Editing a nanobody against Aquifex aeolicus phosphoglucose/phosphomannose isomerase

The target is the SIS domain of the bifunctional phosphoglucose/phosphomannose isomerase from Aquifex aeolicus.

Target sequence: IAKDLTPYKGIVFCGMGGSGIIGSFASKWLEHRSFNKPTFVVKDYTLPPFVDRDYLVFCISYSGNTEETLSNFEEAIGRGIKPLCITSNGKLMERAKEEGCEIYEVPKGFQPRYSLGFMLSKVLNLLGVDKDEL

Starting nanobody (VHH), numbered sequentially along the chain: QVQLVETGGGLVQPGGSLRLSCTASGFTFGDYNMNWVRQAPGKGLEWLSLIRGISGSISYADSVKGRFTISRDNAKNTLYLQMNSLQPDDTAVYFCARTSPGNTSPRTFEGAHWGQGTQVTVSS

The two are predicted to dock like this:
């Protein structure tokens, strides 16, 4: 079920490598749909300083052990934000459970290409994109 | 490590001017696109201006075109924003941001690095 985006000032996608590509794609798709709030793809250890509880934050890491993404997760928690976590395992899943964050589990054992597609479709569904529209 | 430090904010009367500076370190400054954005109290971010690293081309949001001038001095690793004819609606925290050379959207900040911001207050 898609998230209501109306209350948010912007959307933040935290992820490295293939997980960063998901944020990039989602951001361009939102722009195509005339979503007029800013989007951010974070590929670094720190969240932008203005990100607060009025931002929808995704933490995306297939393994759940990506250091940059874990850093972004913990920083978000420290700011009172509960990120949406897209992962199959690892420290991200463990910490997300401890903090009561929403977790969207990616099945283990998929080939990397399929895992990327699964994660992308989950992010897009949460943003209100029907799979059939792709 | 990439660092961006904004300075030059302050209190100014309506109709006044300010020049903001953003000093960069930790990367080859001339290779990257540099942006100014702002956040007014209780509002989301508003992109203001971009100056591209390679081509040097400049873009402005309609809301500031004609009043604000972006420039850069690559020898000093410094980005500038000259703000003229300031009005109360310009009151905000102003951020500089580094974005990748391929970024073409004023609303998408892929892989951006941010300064901590400098406060500009326009008030009688």
């Amino acid at each position: 079920i898609a998230k209501d985006l109306t209350p948010y000032k912007g959307i933040v996608f935290c992820g490295m490598g293939g997980s960063g590509i998901i944020g990039s794609f989602a951001s361009k798709w939102l722009e195509h749909r005339s979503f007029n709030k800013p989007t951010f793809v974070v590929k670094d250890y720190t969240l932008p300083p203005f990100v607060d509880r009025d931002y929808l934050v995704f933490c995306i890491s297939y393994s759940g052990n990506t250091e940059e993404t874990l850093s972004n997760f913990e920083e978000a928690i420290g700011r009172g934000i509960k990120p949406l976590c897209i992962t199959s395992n690892g420290k991200l899943m463990e910490r997300a459970k401890e903090e009561g964050c929403e977790i969207y589990e990616v099945p283990k054992g998929f080939q990397p290409r399929y895992s990327l597609g699964f994660m992308l479709s989950k992010v897009l569904n949460l943003l209100g994109v029907d799979k059939d529209e792709l | 490590q990439v660092q961006l430090v904004e300075t030059g904010g302050g209190l100014v009367q309506p109709g006044g001017s300010l020049r903001l500076s953003c000093t960069a370190s930790g990367f080859t400054f001339g290779d990257y696109n540099m942006n100014w954005v702002r956040q007014a109290p209780g509002k989301g971010l508003e992109w203001l201006s971009l100056i591209r690293g390679i081509s040097g081309s400049i873009s402005y949001a309609d809301s500031v075109k004609g009043r604000f001038t972006i420039s850069r001095d690559n020898a000093k690793n410094t980005l500038y924003l000259q703000m003229n004819s300031l009005q109360p609606d310009d009151t905000a925290v102003y951020f500089c941001a580094r974005t990748s050379p391929g970024n073409t959207s004023p609303r998408t900040f892929e892989g951006a690095h941010w300064g901590q911001g400098t406060q500009v207050t326009v008030s009688s």

All structures and binding effects here are computed, not measured.

1. The first step combines p.Arg107Ser, p.Ala112Leu and p.His113Asn in the binder's CDR3. Arg107 rests against target Asn36 and shares a backbone hydrogen bond with target Thr39, Ala112 grazes target Val41, and His113 hydrogen-bonds to target Asp44. Following these edits, the binder is predicted to bind far more weakly. No reliable bound structure emerges, so the starting sequence remains the working design. Lost side-chain contacts or crowding by leucine could be responsible, but the edits cannot be separated.

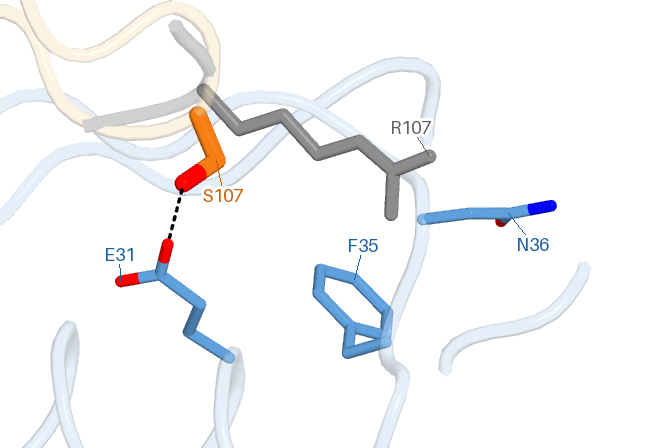
The p.Arg107Ser site with target Glu31, Phe35 and Asn36, showing the old side chain in gray, the new one in orange and target residues in blue. In every panel, a dashed line is a polar contact in that particular model; the description keeps to bonds found in a majority of the models.

2. Next is p.Glu110Trp in CDR3. The glutamate hydrogen-bonds to target Ser24, lies against target Val41 and Lys43, and forms a salt bridge with that lysine. The binder bearing p.Glu110Trp is expected to engage the target far less tightly than the working design does. It finds no convincing placement and is dropped. Tryptophan probably costs twice, removing the charge partner of Lys43 and adding a bulky ring.

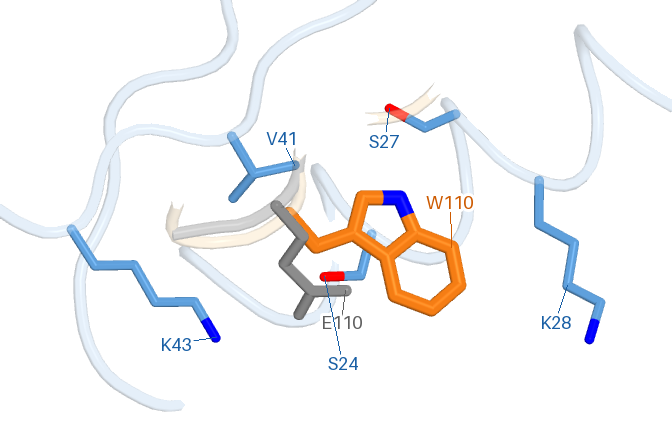
The p.Glu110Trp site with target Ser24, Ser27, Lys28, Val41 and Lys43.

3. The edit p.Gly111Leu changes a CDR3 glycine whose backbone hydrogen-bonds to that of target Val41. For this variant, the modelled interface binds far worse. There is no trustworthy complex to inspect, and glycine stays. The paired backbones likely run too close together to admit a large side chain.

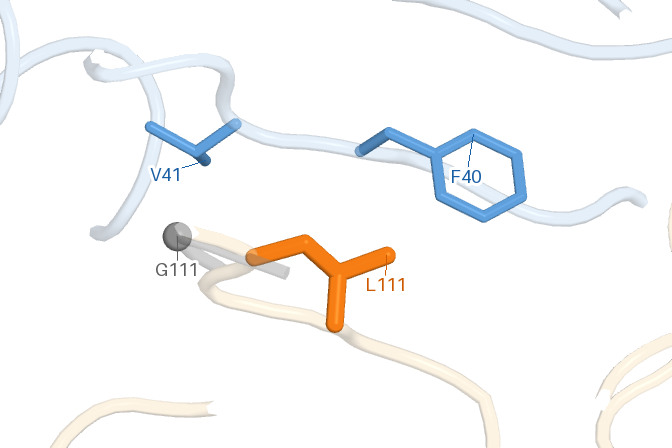
The p.Gly111Leu site with target Phe40 and Val41.

4. In CDR2, p.Ile54Arg replaces a residue with no lasting target contact. For this variant, the predicted strength of binding persists about unchanged. Arg54 does not engage the target either, which probably explains the indifference, although binder Arg107 gains a hydrogen bond to target Asn36. The edit is not kept.

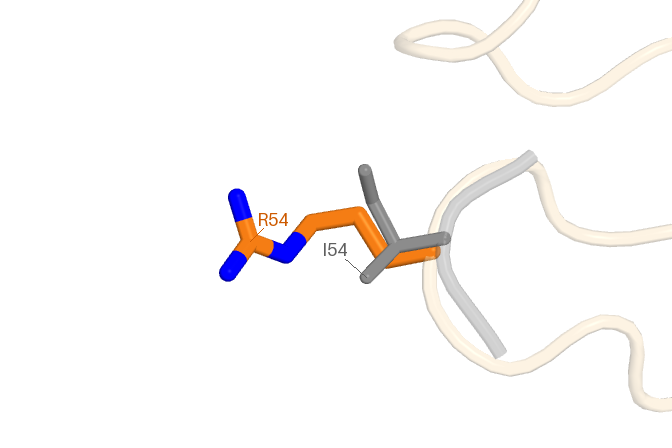
The p.Ile54Arg site, with no target residue near enough to draw.

5. The edit p.Glu110Asp shortens the acidic side chain that meets target Ser24, Val41 and Lys43. In the prediction it appears highly beneficial to binding, and it enters the working design. Asp110 keeps the Ser24 hydrogen bond, the Val41 contact and the Lys43 salt bridge, while its packing shifts from Lys43 to Ser24. Binder Thr108 also gains a hydrogen bond to target Glu31. A plausible reading is that the shorter, less flexible acid makes the same polar bonds while letting the loop seat better.

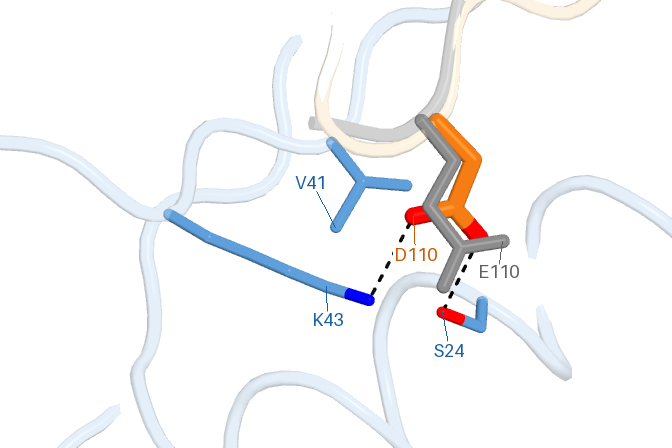
The p.Glu110Asp site with target Ser24, Val41 and Lys43.

6. Next comes p.Arg107Phe. The arginine now hydrogen-bonds to the backbone of target Phe35, besides touching target Asn36 and pairing with Thr39. The edit renders the modelled binder slightly stickier toward the target and is kept. Phe107 gives up the Phe35 bond, retains the backbone pairing and lies against both Asn36 and Lys37 of the target, while binder Phe109 gains contact with target Pro38. Broader packing along this target loop seems to just outweigh the lost hydrogen bond.

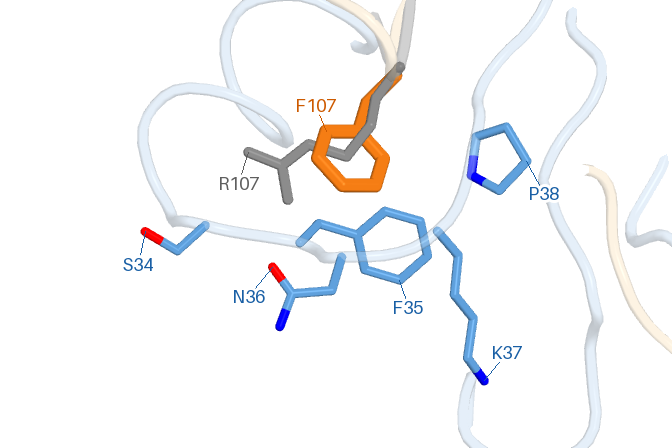
The p.Arg107Phe site with target Ser34 through Pro38.

7. This step pairs p.Ile54Ser in CDR2 with p.Gly102Asp in CDR3, where neither original residue consistently touches the target. Following these edits, the binder is predicted to bind about as strongly as before. The new residues also form no stable contacts, and binder Phe107 loses touch with target Lys37, apparently at little cost. Neither edit is carried forward from this step.

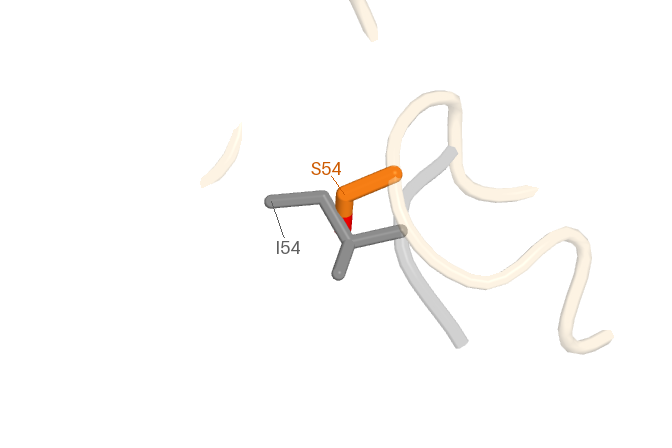
The p.Ile54Ser site, with no target residue in drawing range.

8. The edit p.Phe107Gly removes the ring that lies against target Asn36 and Lys37. The binder bearing it is expected to engage the target less tightly than the working design does, so phenylalanine stays. Gly107 keeps only the backbone bond to target Thr39. Binder Phe109 loses target Pro38, and binder Thr108 trades its hydrogen bond to target Glu31 for contact with Ser27. The ring probably both supplies packing and steadies its neighbours, which flexible glycine cannot do.

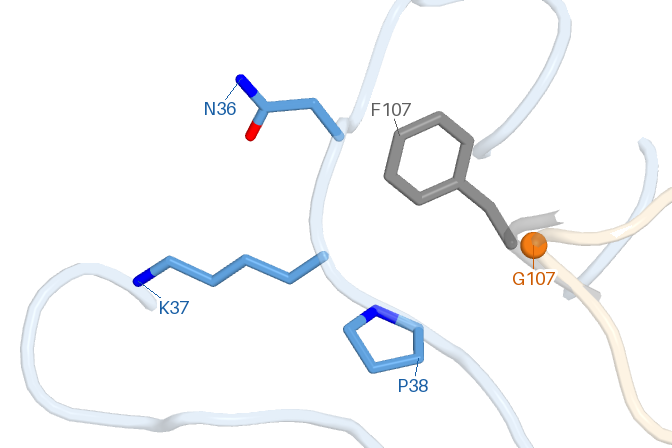
The p.Phe107Gly site with target Asn36, Lys37 and Pro38.

9. Here p.Arg52Ser, p.Gly102Asp and p.Thr108Ile come together. Arg52 in CDR2 and Gly102 have no regular target partner, while Thr108 hydrogen-bonds to target Glu31. For this variant, the computed interface binds slightly better, and all three edits are kept. Ser52 and Asp102 make no lasting contact, whereas Ile108 exchanges the hydrogen bond for packing against Ser27, Lys28 and Glu31 on a target helix. Isoleucine may suit the carbon-rich stems of those side chains, but no variant tests it alone.

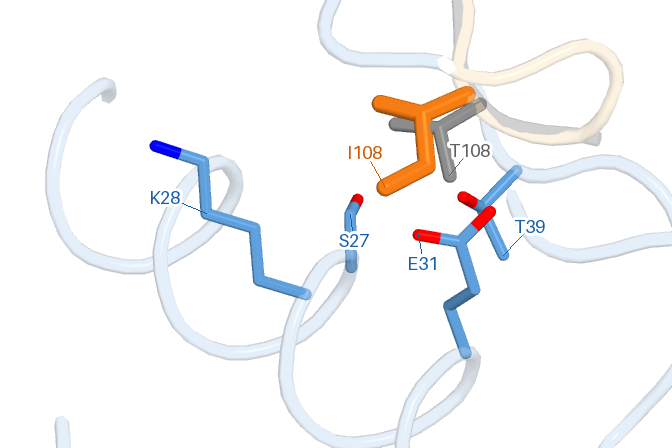
The p.Thr108Ile site with target Ser27, Lys28, Glu31 and Thr39.

10. The edit p.Gly111Trp revisits the glycine paired with the backbone of target Val41. For this variant, the predicted strength of binding shrinks sharply. No dependable binding mode is found, and the edit is discarded. With leucine faring similarly, lack of room is the likely explanation.

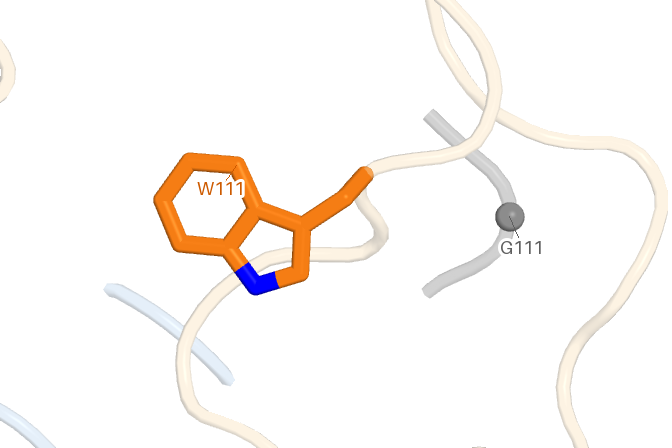
The p.Gly111Trp site, with the old binder laid onto the new pose and no target residue close enough to draw.

11. The CDR2 edits p.Ile54Ser and p.Ser57Asp replace residues with no persistent hold on the target. Together they appear inconsequential for predicted binding. Neither replacement picks up a stable contact, consistent with both lying outside the interface. The working design is unchanged.

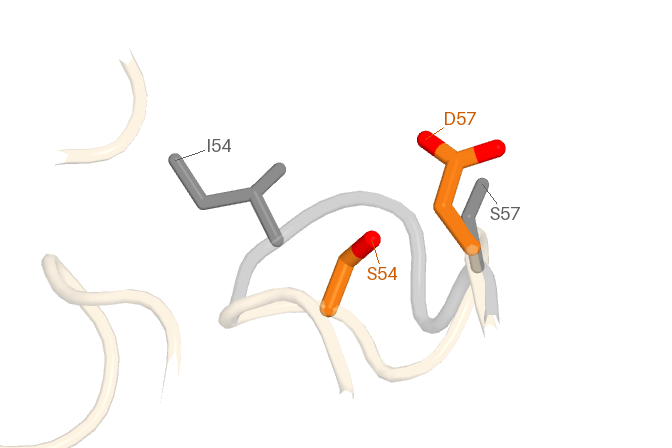
The p.Ile54Ser and p.Ser57Asp sites, with no target residue near enough to show.

12. The edit p.Ser52Asp changes another CDR2 residue without a settled target contact. It renders the modelled binder less sticky toward the target, so serine stays. Asp52 has no regular partner either, and the contacts do not explain the loss.

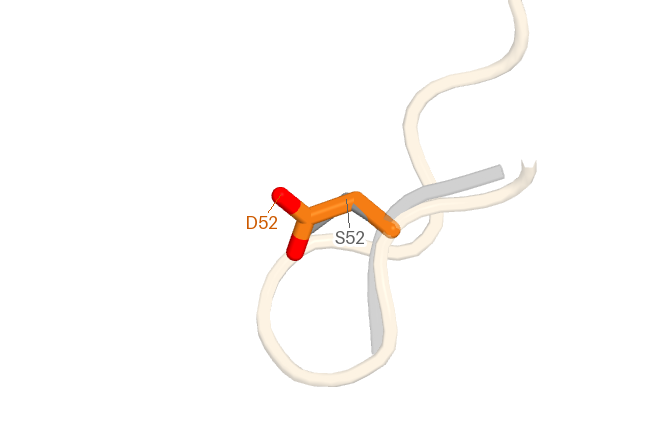
The p.Ser52Asp site, with no target residue in drawing range.

13. The edit p.Asp110Phe replaces the aspartate that bonds with target Ser24 and Lys43 and touches Val41. Following it, the binder is predicted to bind far more weakly, and aspartate stays. Phe110 lies against all three target residues but makes neither the hydrogen bond nor the salt bridge, and binder Phe107 loses target Lys37. Together with the tryptophan result, this suggests that aromatic bulk cannot stand in for the carboxylate.

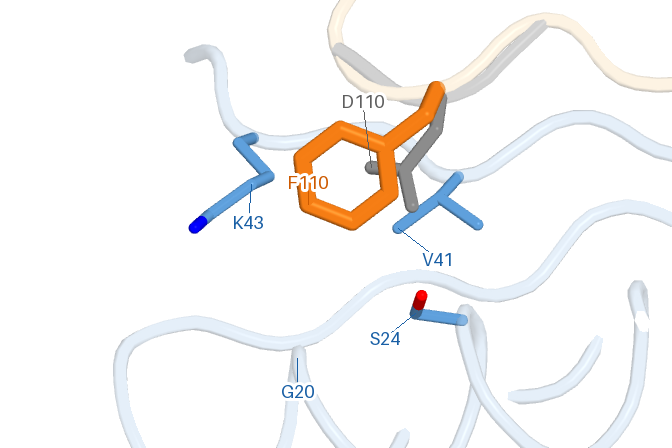
The p.Asp110Phe site with target Gly20, Ser24, Val41 and Lys43.

14. This step combines p.Ile54Ser with p.Pro106Arg. Ile54 has no lasting target contact, and Pro106 in CDR3 only brushes target Glu31. The binder bearing both is expected to engage the target more tightly than the working design does, and both are kept. Neither new residue holds a stable contact, so the contacts leave the gain unexplained. The earlier neutral results with Ser54 hint at position 106, perhaps through charge or backbone freedom, but neither edit is tested alone.

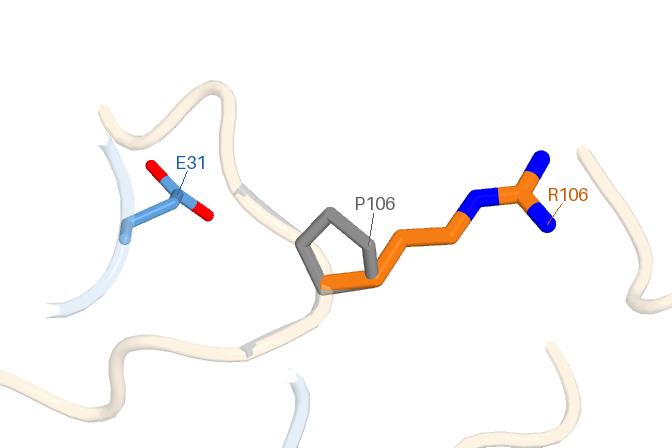
The p.Pro106Arg site with target Glu31.

The best design overall comes from step 14 and is predicted to bind far better than the start, with a confidently modelled interface. It carries p.Arg52Ser, p.Ile54Ser, p.Gly102Asp, p.Pro106Arg, p.Arg107Phe, p.Thr108Ile and p.Glu110Asp.

Final sequence: QVQLVETGGGLVQPGGSLRLSCTASGFTFGDYNMNWVRQAPGKGLEWLSLISGSSGSISYADSVKGRFTISRDNAKNTLYLQMNSLQPDDTAVYFCARTSPDNTSRFIFDGAHWGQGTQVTVSS

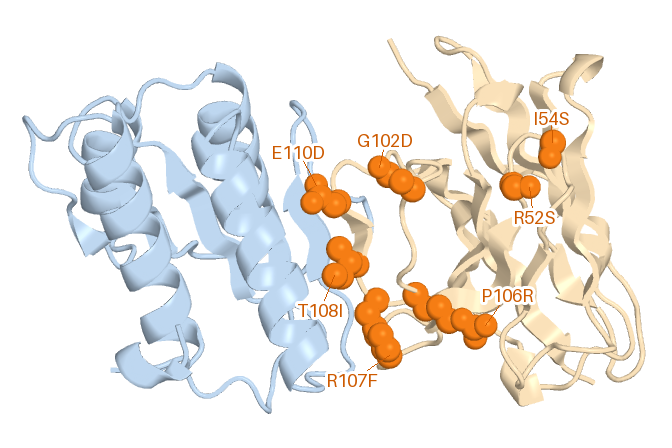
The whole final complex, with the target in pale blue, the binder in pale orange and side chains that differ from the start as orange spheres.

Against this target, the predictions favor a CDR3 whose backbone at positions 107, 109 and 111 pairs with the target strand at Thr39 and Val41. They prefer a short acid at 110 for target Ser24 and Lys43, glycine at 111 and, more mildly, an aromatic ring at 107 for target Asn36 and Lys37. Isoleucine at 108 fits against the target helix, though its own contribution is unproven.

Several unedited binder residues complete the modelled interface. Leu45, Phe95, Phe109 and Trp114 cover the target's hydrophobic Pro38, Phe40, Pro48, Pro49 and Phe50, while Gln39 and Ser105 hydrogen-bond to target Tyr55 and Glu31, respectively. The predictions argue against aromatics at 110, bulk at 111, glycine at 107, aspartate at 52, and the combination of Ser107, Leu112 and Asn113.